An antibody Fv on the face of a bacterial cupin domain

The surface in play here is a sheet of strands with a greasy middle, edged by two flexible loops that offer polar groups and exposed backbone. It belongs to a cupin domain-containing protein from Bryobacterales; cupins are known for their compact barrel of beta strands. The binder is an antibody Fv, a heavy and a light variable domain whose CDR loops cover that surface.

No binding has been measured for anything described here: the structures and the effects alike are computed, and whether any of these designs really binds is unknown.

Target sequence: MSEKYIFVNDLKDHSPLPENGILSRTLQNDTRTKVIQFTFAPGQELSAHTAPMPATIYIVSGEATLRLGEDTMEAAEGAFAYMTPLLEHGIQAKSEVVMLLTMIKNPPADPKP

Starting design, heavy then light chain: VH: QVQLVQSGAEVKKPGSSVKVSCKASGGTVSNLRFSWVRQAPGQGLEWMGWIMVIIEAANYAQKFQGRVIITADESSNTAYMELNSLKSEDTAVYYCAKNMNYGVRSDGWRWGGPIDIWGQGTMVTVSS VL: DIVLTQTPLSLPVSLGDQASISCRSSQSLLASNGNTQLHWYLQKPGQSPKLLIYKVSNRFSGVPDRFSGSGSGTDFTLKISRVEAEDLGVYFCSQNLKSTRTTFGAGTKLELK

Residues are numbered sequentially along each chain. In the starting model, heavy CDR-H2 lies over the greasy middle: heavy Ile54 touches target Ile36, and heavy Ile55 reaches target Phe38, His49 and Leu101. Heavy CDR-H3 runs beside target Ile22 and Ser24, with heavy Trp109 and Trp111 bonding to them through the backbone. The light chain mostly meets the loop around target Glu19, where light Lys55 forms a salt bridge. Each trial below changes the best design so far and is compared with it.

Trial 1 is the substitution of heavy tryptophan 109 to isoleucine, in CDR-H3. It is predicted to be tolerated, with binding about level, and the starting design stays in place. Tryptophan 109 holds target Ser24 by a hydrogen bond between the two backbones, and isoleucine keeps it. Because that bond doesn't involve the side chain, the swap probably costs little.

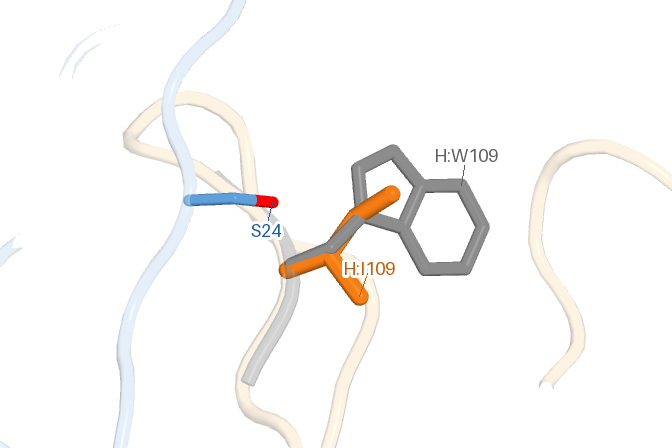
Heavy tryptophan 109 (gray) to isoleucine (orange), with target Ser24 in blue. The close-ups each come from a single predicted structure, whose polar contacts are dashed; the text follows the consensus of the predictions, so the two can differ.

Trial 2 takes light asparagine 35 to histidine, in CDR-L1. Predicted binding is essentially unchanged, so the substitution isn't carried forward. The asparagine side chain hydrogen-bonds to the backbone of target Glu19 and rests against that residue. Histidine loses the bond but keeps the contact, which may be enough to hold binding level.

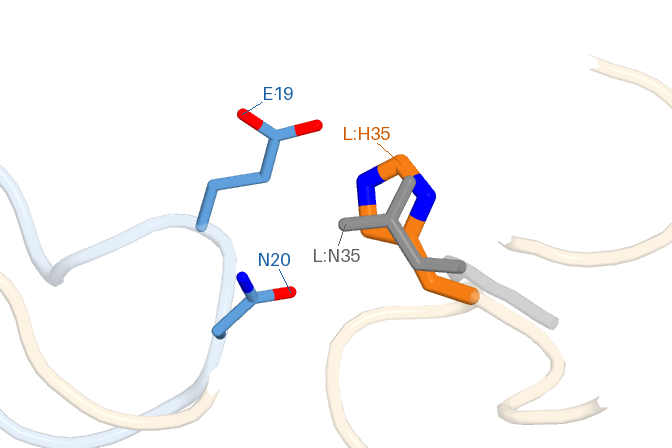
Light asparagine 35 to histidine, with target Glu19 and Asn20.

Trial 3 combines three CDR-H3 substitutions: heavy aspartate 107 to asparagine, tryptophan 109 to isoleucine and tryptophan 111 to glutamate. Together they are predicted to be advantageous, and this becomes the best design so far. The binder shifts on the target. Aspartate 107 had hydrogen-bonded to target Ser15; asparagine 107 now bonds to target Ser24 through its backbone. Isoleucine 109 pairs with the backbone of target Ile22 and touches Phe38. Tryptophan 111 had lain against target Ile22 and Ser24, whereas glutamate 111 sits by Leu46 and hydrogen-bonds to Ser47. Heavy Asn31 also gains a hydrogen bond to target Ser24. A polar side chain at 111 plausibly suits the serine it now meets, but the three changes came together, so none can be given the credit.

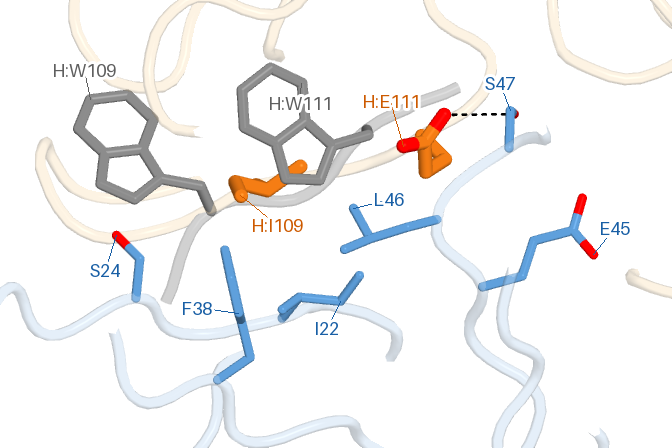
Heavy tryptophan 111 to glutamate and tryptophan 109 to isoleucine, the old binder laid onto the new pose, with target Ile22, Ser24, Phe38, Glu45, Leu46 and Ser47.

Trial 4 changes heavy isoleucine 109 to leucine. The substitution is predicted to be harmless but no improvement, and isoleucine stays. Both side chains leave the backbone pairing with target Ile22 intact. Isoleucine touches target Phe38, while leucine leans on Ile22 instead. The two are similar in size and equally greasy, so one contact probably makes up for the other.

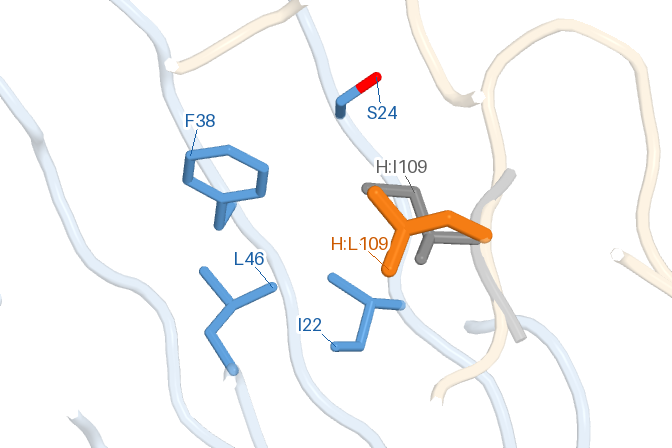
Heavy isoleucine 109 to leucine, with target Ile22, Ser24, Phe38 and Leu46.

Trial 5 replaces heavy valine 53 with tyrosine, in CDR-H2. This is predicted to be severely damaging, and the best design so far keeps its valine. Valine 53 makes only slight contact with target Lys34. With tyrosine, the backbone at 53 gains a hydrogen bond to that lysine, yet the neighbors lose ground: heavy Met52 leaves target Leu46, heavy Ile55 leaves Leu101, and heavy Ala57 leaves Ala51. The likely reason is bulk, with the large ring disturbing the rest of the loop.

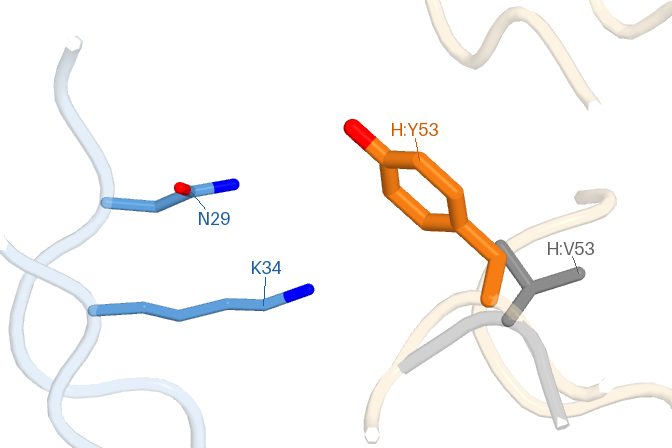
Heavy valine 53 to tyrosine, with target Asn29 and Lys34.

Trial 6 is heavy glycine 108 to glutamate, in CDR-H3. Predicted binding is stronger, and glutamate 108 joins the best design so far. Glycine, having no side chain, only grazes target Ile22. Glutamate lies against target Pro18 and Leu23. Nearby, the side chain of heavy Arg105 gains a hydrogen bond to the backbone of target Pro16, while heavy Arg110 gives up one to the backbone of Glu19. The gain probably owes more to the added reach than to the charge, which has no evident partner on the target.

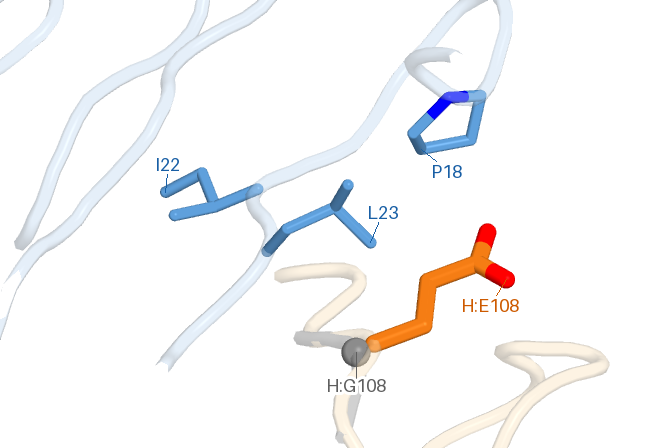
Heavy glycine 108 to glutamate, with target Pro18, Ile22 and Leu23.

Trial 7 turns heavy asparagine 31 to aspartate, in CDR-H1. It is predicted to be harmful, and asparagine is retained. Asparagine 31 hydrogen-bonds to target Ser24; aspartate has no lasting contact with the target. Two other links disappear as well, the salt bridge from heavy Glu56 to target Lys34 and the hydrogen bond from heavy Glu111 to target Ser47. The two side chains are nearly the same size, so the added negative charge is the likely culprit.

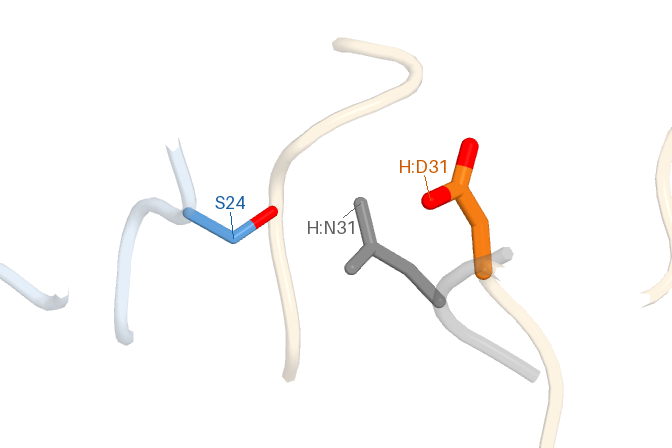
Heavy asparagine 31 to aspartate, with target Ser24.

Trial 8 puts proline in place of heavy serine 106, in CDR-H3. The computed effect is close to nil, and the best design so far is unchanged. Neither residue has a steady contact with the target. Proline is more rigid than serine, but the loop seems to accept it here.

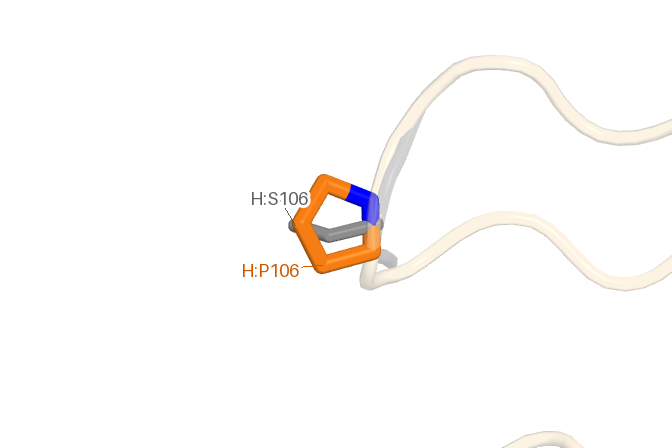
Heavy serine 106 to proline, with no target residue near enough to be drawn.

Trial 9 makes three substitutions at once: heavy arginine 33 to serine in CDR-H1, heavy isoleucine 55 to histidine in CDR-H2 and light threonine 100 to valine in CDR-L3. The combination is predicted to bind more weakly, and none of it is kept. Arginine 33 and light threonine 100 had only slight contact with target Ser47, and their replacements have no steady contact. Histidine 55 still touches target Phe38 and Leu101 but no longer His49. Around it, heavy Trp50 loses target His49, heavy Met52 loses Leu46, and heavy Glu56 loses its salt bridge to Lys34. A more polar side chain at 55 may fit this greasy area less well, though the trial can't separate the three changes.

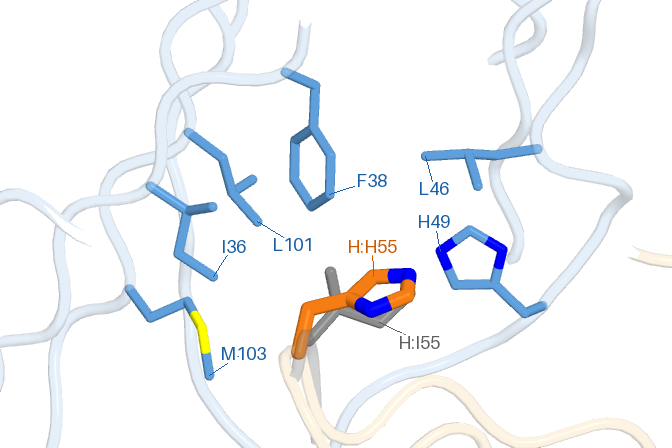
Heavy isoleucine 55 to histidine, with target Ile36, Phe38, Leu46, His49, Leu101 and Met103.

Trial 10 also changes three heavy residues: arginine 33 to leucine, isoleucine 54 to proline and glutamate 108 to aspartate. Predicted binding is far weaker, and the best design so far stands. Before the change, isoleucine 54 bonds to target Lys34 through its backbone and touches Ile36, while glutamate 108 covers Pro18 and Leu23. Afterward the model can't place the binder on the target with any confidence, so there are no new contacts to interpret. Proline has no backbone hydrogen to offer and restricts the chain, which makes it a suspect, but not a proven one.

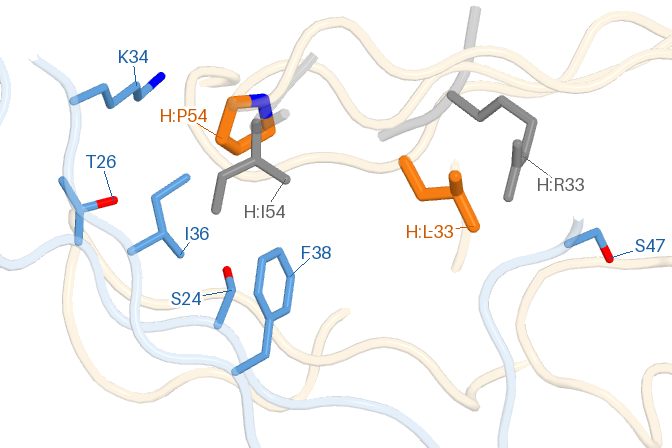
Heavy isoleucine 54 to proline and arginine 33 to leucine, with target Ser24, Thr26, Lys34, Ile36, Phe38 and Ser47.

Trial 11 swaps heavy arginine 105 for isoleucine, in CDR-H3. The swap is predicted to be harmful, so arginine remains. Its side chain hydrogen-bonds to the backbone of target Pro16, a bond isoleucine can't make. Isoleucine settles against target Leu23 instead, and heavy Arg110 recovers its bond to the backbone of Glu19. Neither gain appears to make up for the lost polar link.

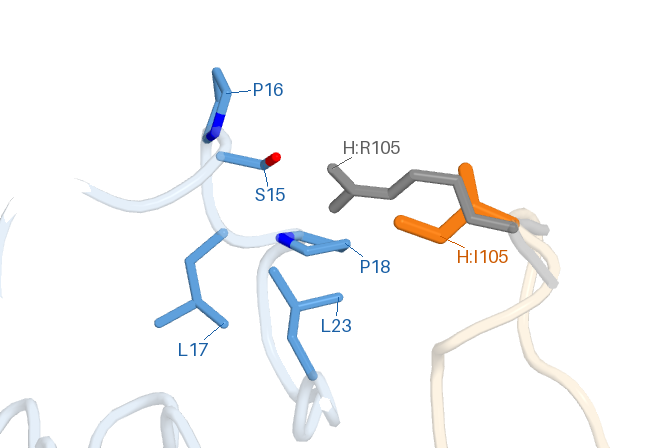
Heavy arginine 105 to isoleucine, with target Ser15, Pro16, Leu17, Pro18 and Leu23.

Trial 12 joins heavy isoleucine 54 to threonine, alanine 58 to valine and glutamate 108 to glycine. The set is predicted to be strongly damaging and is dropped. Threonine 54 keeps the backbone bond to target Lys34 but loses Ile36. Valine 58 still pairs with the backbone of target Thr50 and now touches its side. Glycine 108 merely skims target Ile22 and Leu23, where glutamate had covered Pro18 and Leu23. Heavy Arg105 also loses its bond to Pro16. Lost side-chain contact at 54 and 108 may explain the drop, but the shares can't be divided.

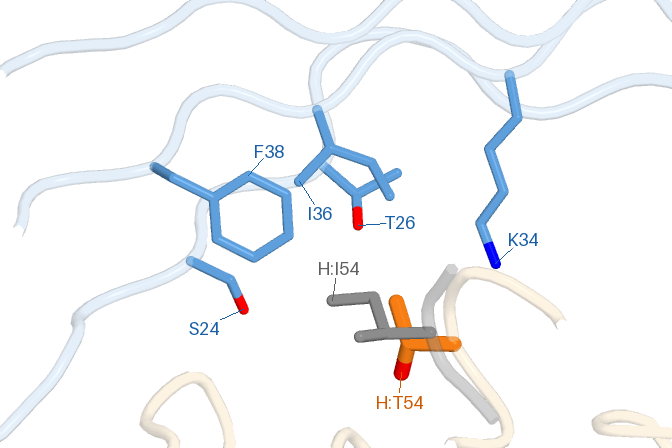
Heavy isoleucine 54 to threonine, with target Ser24, Thr26, Lys34, Ile36 and Phe38.

Trial 13 is a single change, heavy glutamate 111 to leucine, in CDR-H3. It is predicted to be highly damaging, and glutamate stays. The binder shifts again. Glutamate's hydrogen bond to target Ser47 is gone, and leucine sits against Ile22, pairing with its backbone. Heavy Asn31 loses target Ser24 and heavy Trp50 loses His49, although heavy Ile55 gains Met103. Leucine can't form a side-chain hydrogen bond, which probably leaves this arrangement without one of its anchors.

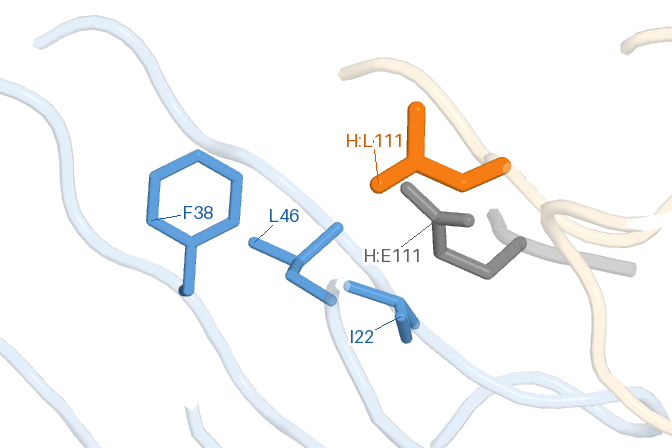
Heavy glutamate 111 to leucine, the old binder laid onto the new pose, with target Ile22, Phe38 and Leu46.

Trial 14 tests heavy isoleucine 55 to glutamine, in CDR-H2. Predicted binding is weaker, and isoleucine holds its place. Glutamine still touches target Phe38 and gains a hydrogen bond to His49, but it loses Leu101, and heavy Met52 loses Leu46. A polar side chain is probably a poor match for the greasy residues here, even with a new hydrogen bond.

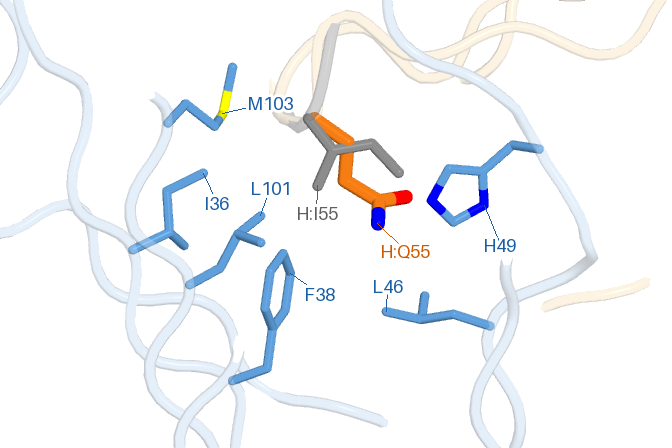
Heavy isoleucine 55 to glutamine, with target Ile36, Phe38, Leu46, His49, Leu101 and Met103.

Trial 15 brings together heavy asparagine 107 to aspartate, heavy arginine 110 to lysine and light threonine 100 to glutamine. As a group they are predicted to be neutral, and the best design so far isn't replaced. Asparagine 107 bonds to target Ser24 through both backbone and side chain; aspartate only brushes Ile22 and Leu23. Lysine 110 gains a side-chain hydrogen bond to the backbone of target Asn20, where arginine had slight contact. Light residue 100 has only marginal contact with target Ser47 either way. The lysine's new bond may offset what is lost at 107, but the trial doesn't isolate either effect.

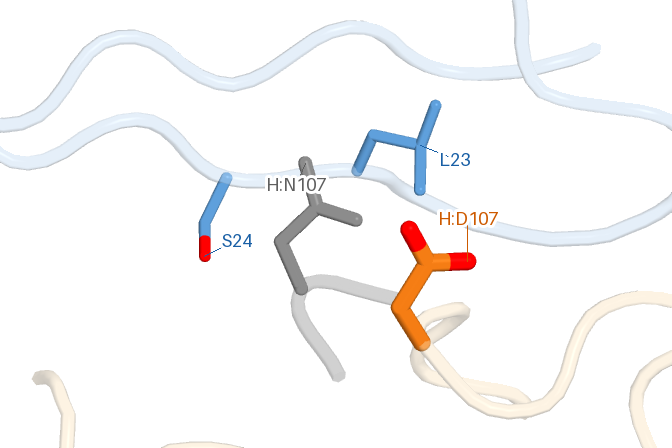
Heavy asparagine 107 to aspartate, with target Leu23 and Ser24.

Trial 16 trims heavy alanine 57 to glycine, in CDR-H2. The substitution is predicted to be helpful, and it becomes the new best design so far. Alanine 57 touches target His49 and Ala51; glycine has only faint contact with His49 and Thr50. Heavy Glu56 also loses salt bridges to target Lys34 and Lys105. The listed contacts shrink while predicted binding improves, so they don't explain this result.

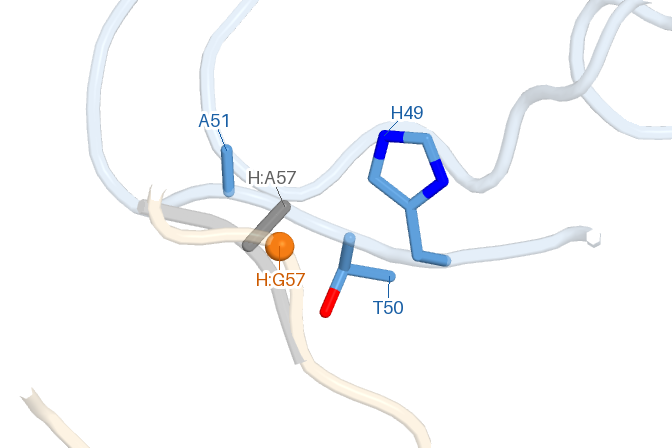
Heavy alanine 57 to glycine, with target His49, Thr50 and Ala51.

That last design is the best overall, and its predicted binding is far stronger than the starting design's. It carries five heavy-chain changes: glycine 57, asparagine 107, glutamate 108, isoleucine 109 and glutamate 111.

Final design, heavy then light chain: VH: QVQLVQSGAEVKKPGSSVKVSCKASGGTVSNLRFSWVRQAPGQGLEWMGWIMVIIEGANYAQKFQGRVIITADESSNTAYMELNSLKSEDTAVYYCAKNMNYGVRSNEIREGGPIDIWGQGTMVTVSS VL: DIVLTQTPLSLPVSLGDQASISCRSSQSLLASNGNTQLHWYLQKPGQSPKLLIYKVSNRFSGVPDRFSGSGSGTDFTLKISRVEAEDLGVYFCSQNLKSTRTTFGAGTKLELK

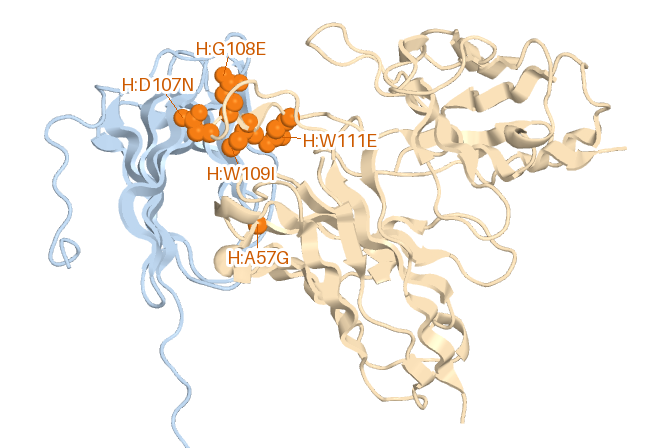
The whole final complex, target pale blue and binder pale orange, with the side chains that differ from the start as orange spheres.

What does this target want from a binder? In the final model the heavy chain carries the main contacts. The predictions favor a greasy side chain at heavy 55, over target Phe38 and Leu101: glutamine alone weakens binding, and histidine does so in company. Isoleucine 54, beside target Ile36, looks worth keeping, though proline and threonine were tried there only alongside other changes. At 53, the predictions favor small valine over bulky tyrosine, and at 57 they favor glycine over alanine.

Polar groups belong nearer the edges. The predictions favor neutral asparagine at heavy 31, by target Ser24, over aspartate; arginine at 105, reaching the backbone of Pro16, over isoleucine; and glutamate at 111, by Ser47, over leucine. Whether glutamate 111 also beats the original tryptophan was never tested alone. Glutamate at 108 improves on glycine, with contact to target Pro18. At 109, tryptophan, isoleucine and leucine come out about level in the settings tried, so the backbone pairing there may matter more than the exact side chain. The preference at 107 remains open.

The things to avoid, as far as these predictions go, are polar replacements in the greasy center, bulk at 53, added negative charge at 31, and greasy side chains where 105 and 111 make their hydrogen bonds. A count of contacts is not a safe guide by itself, as the glycine at 57 shows.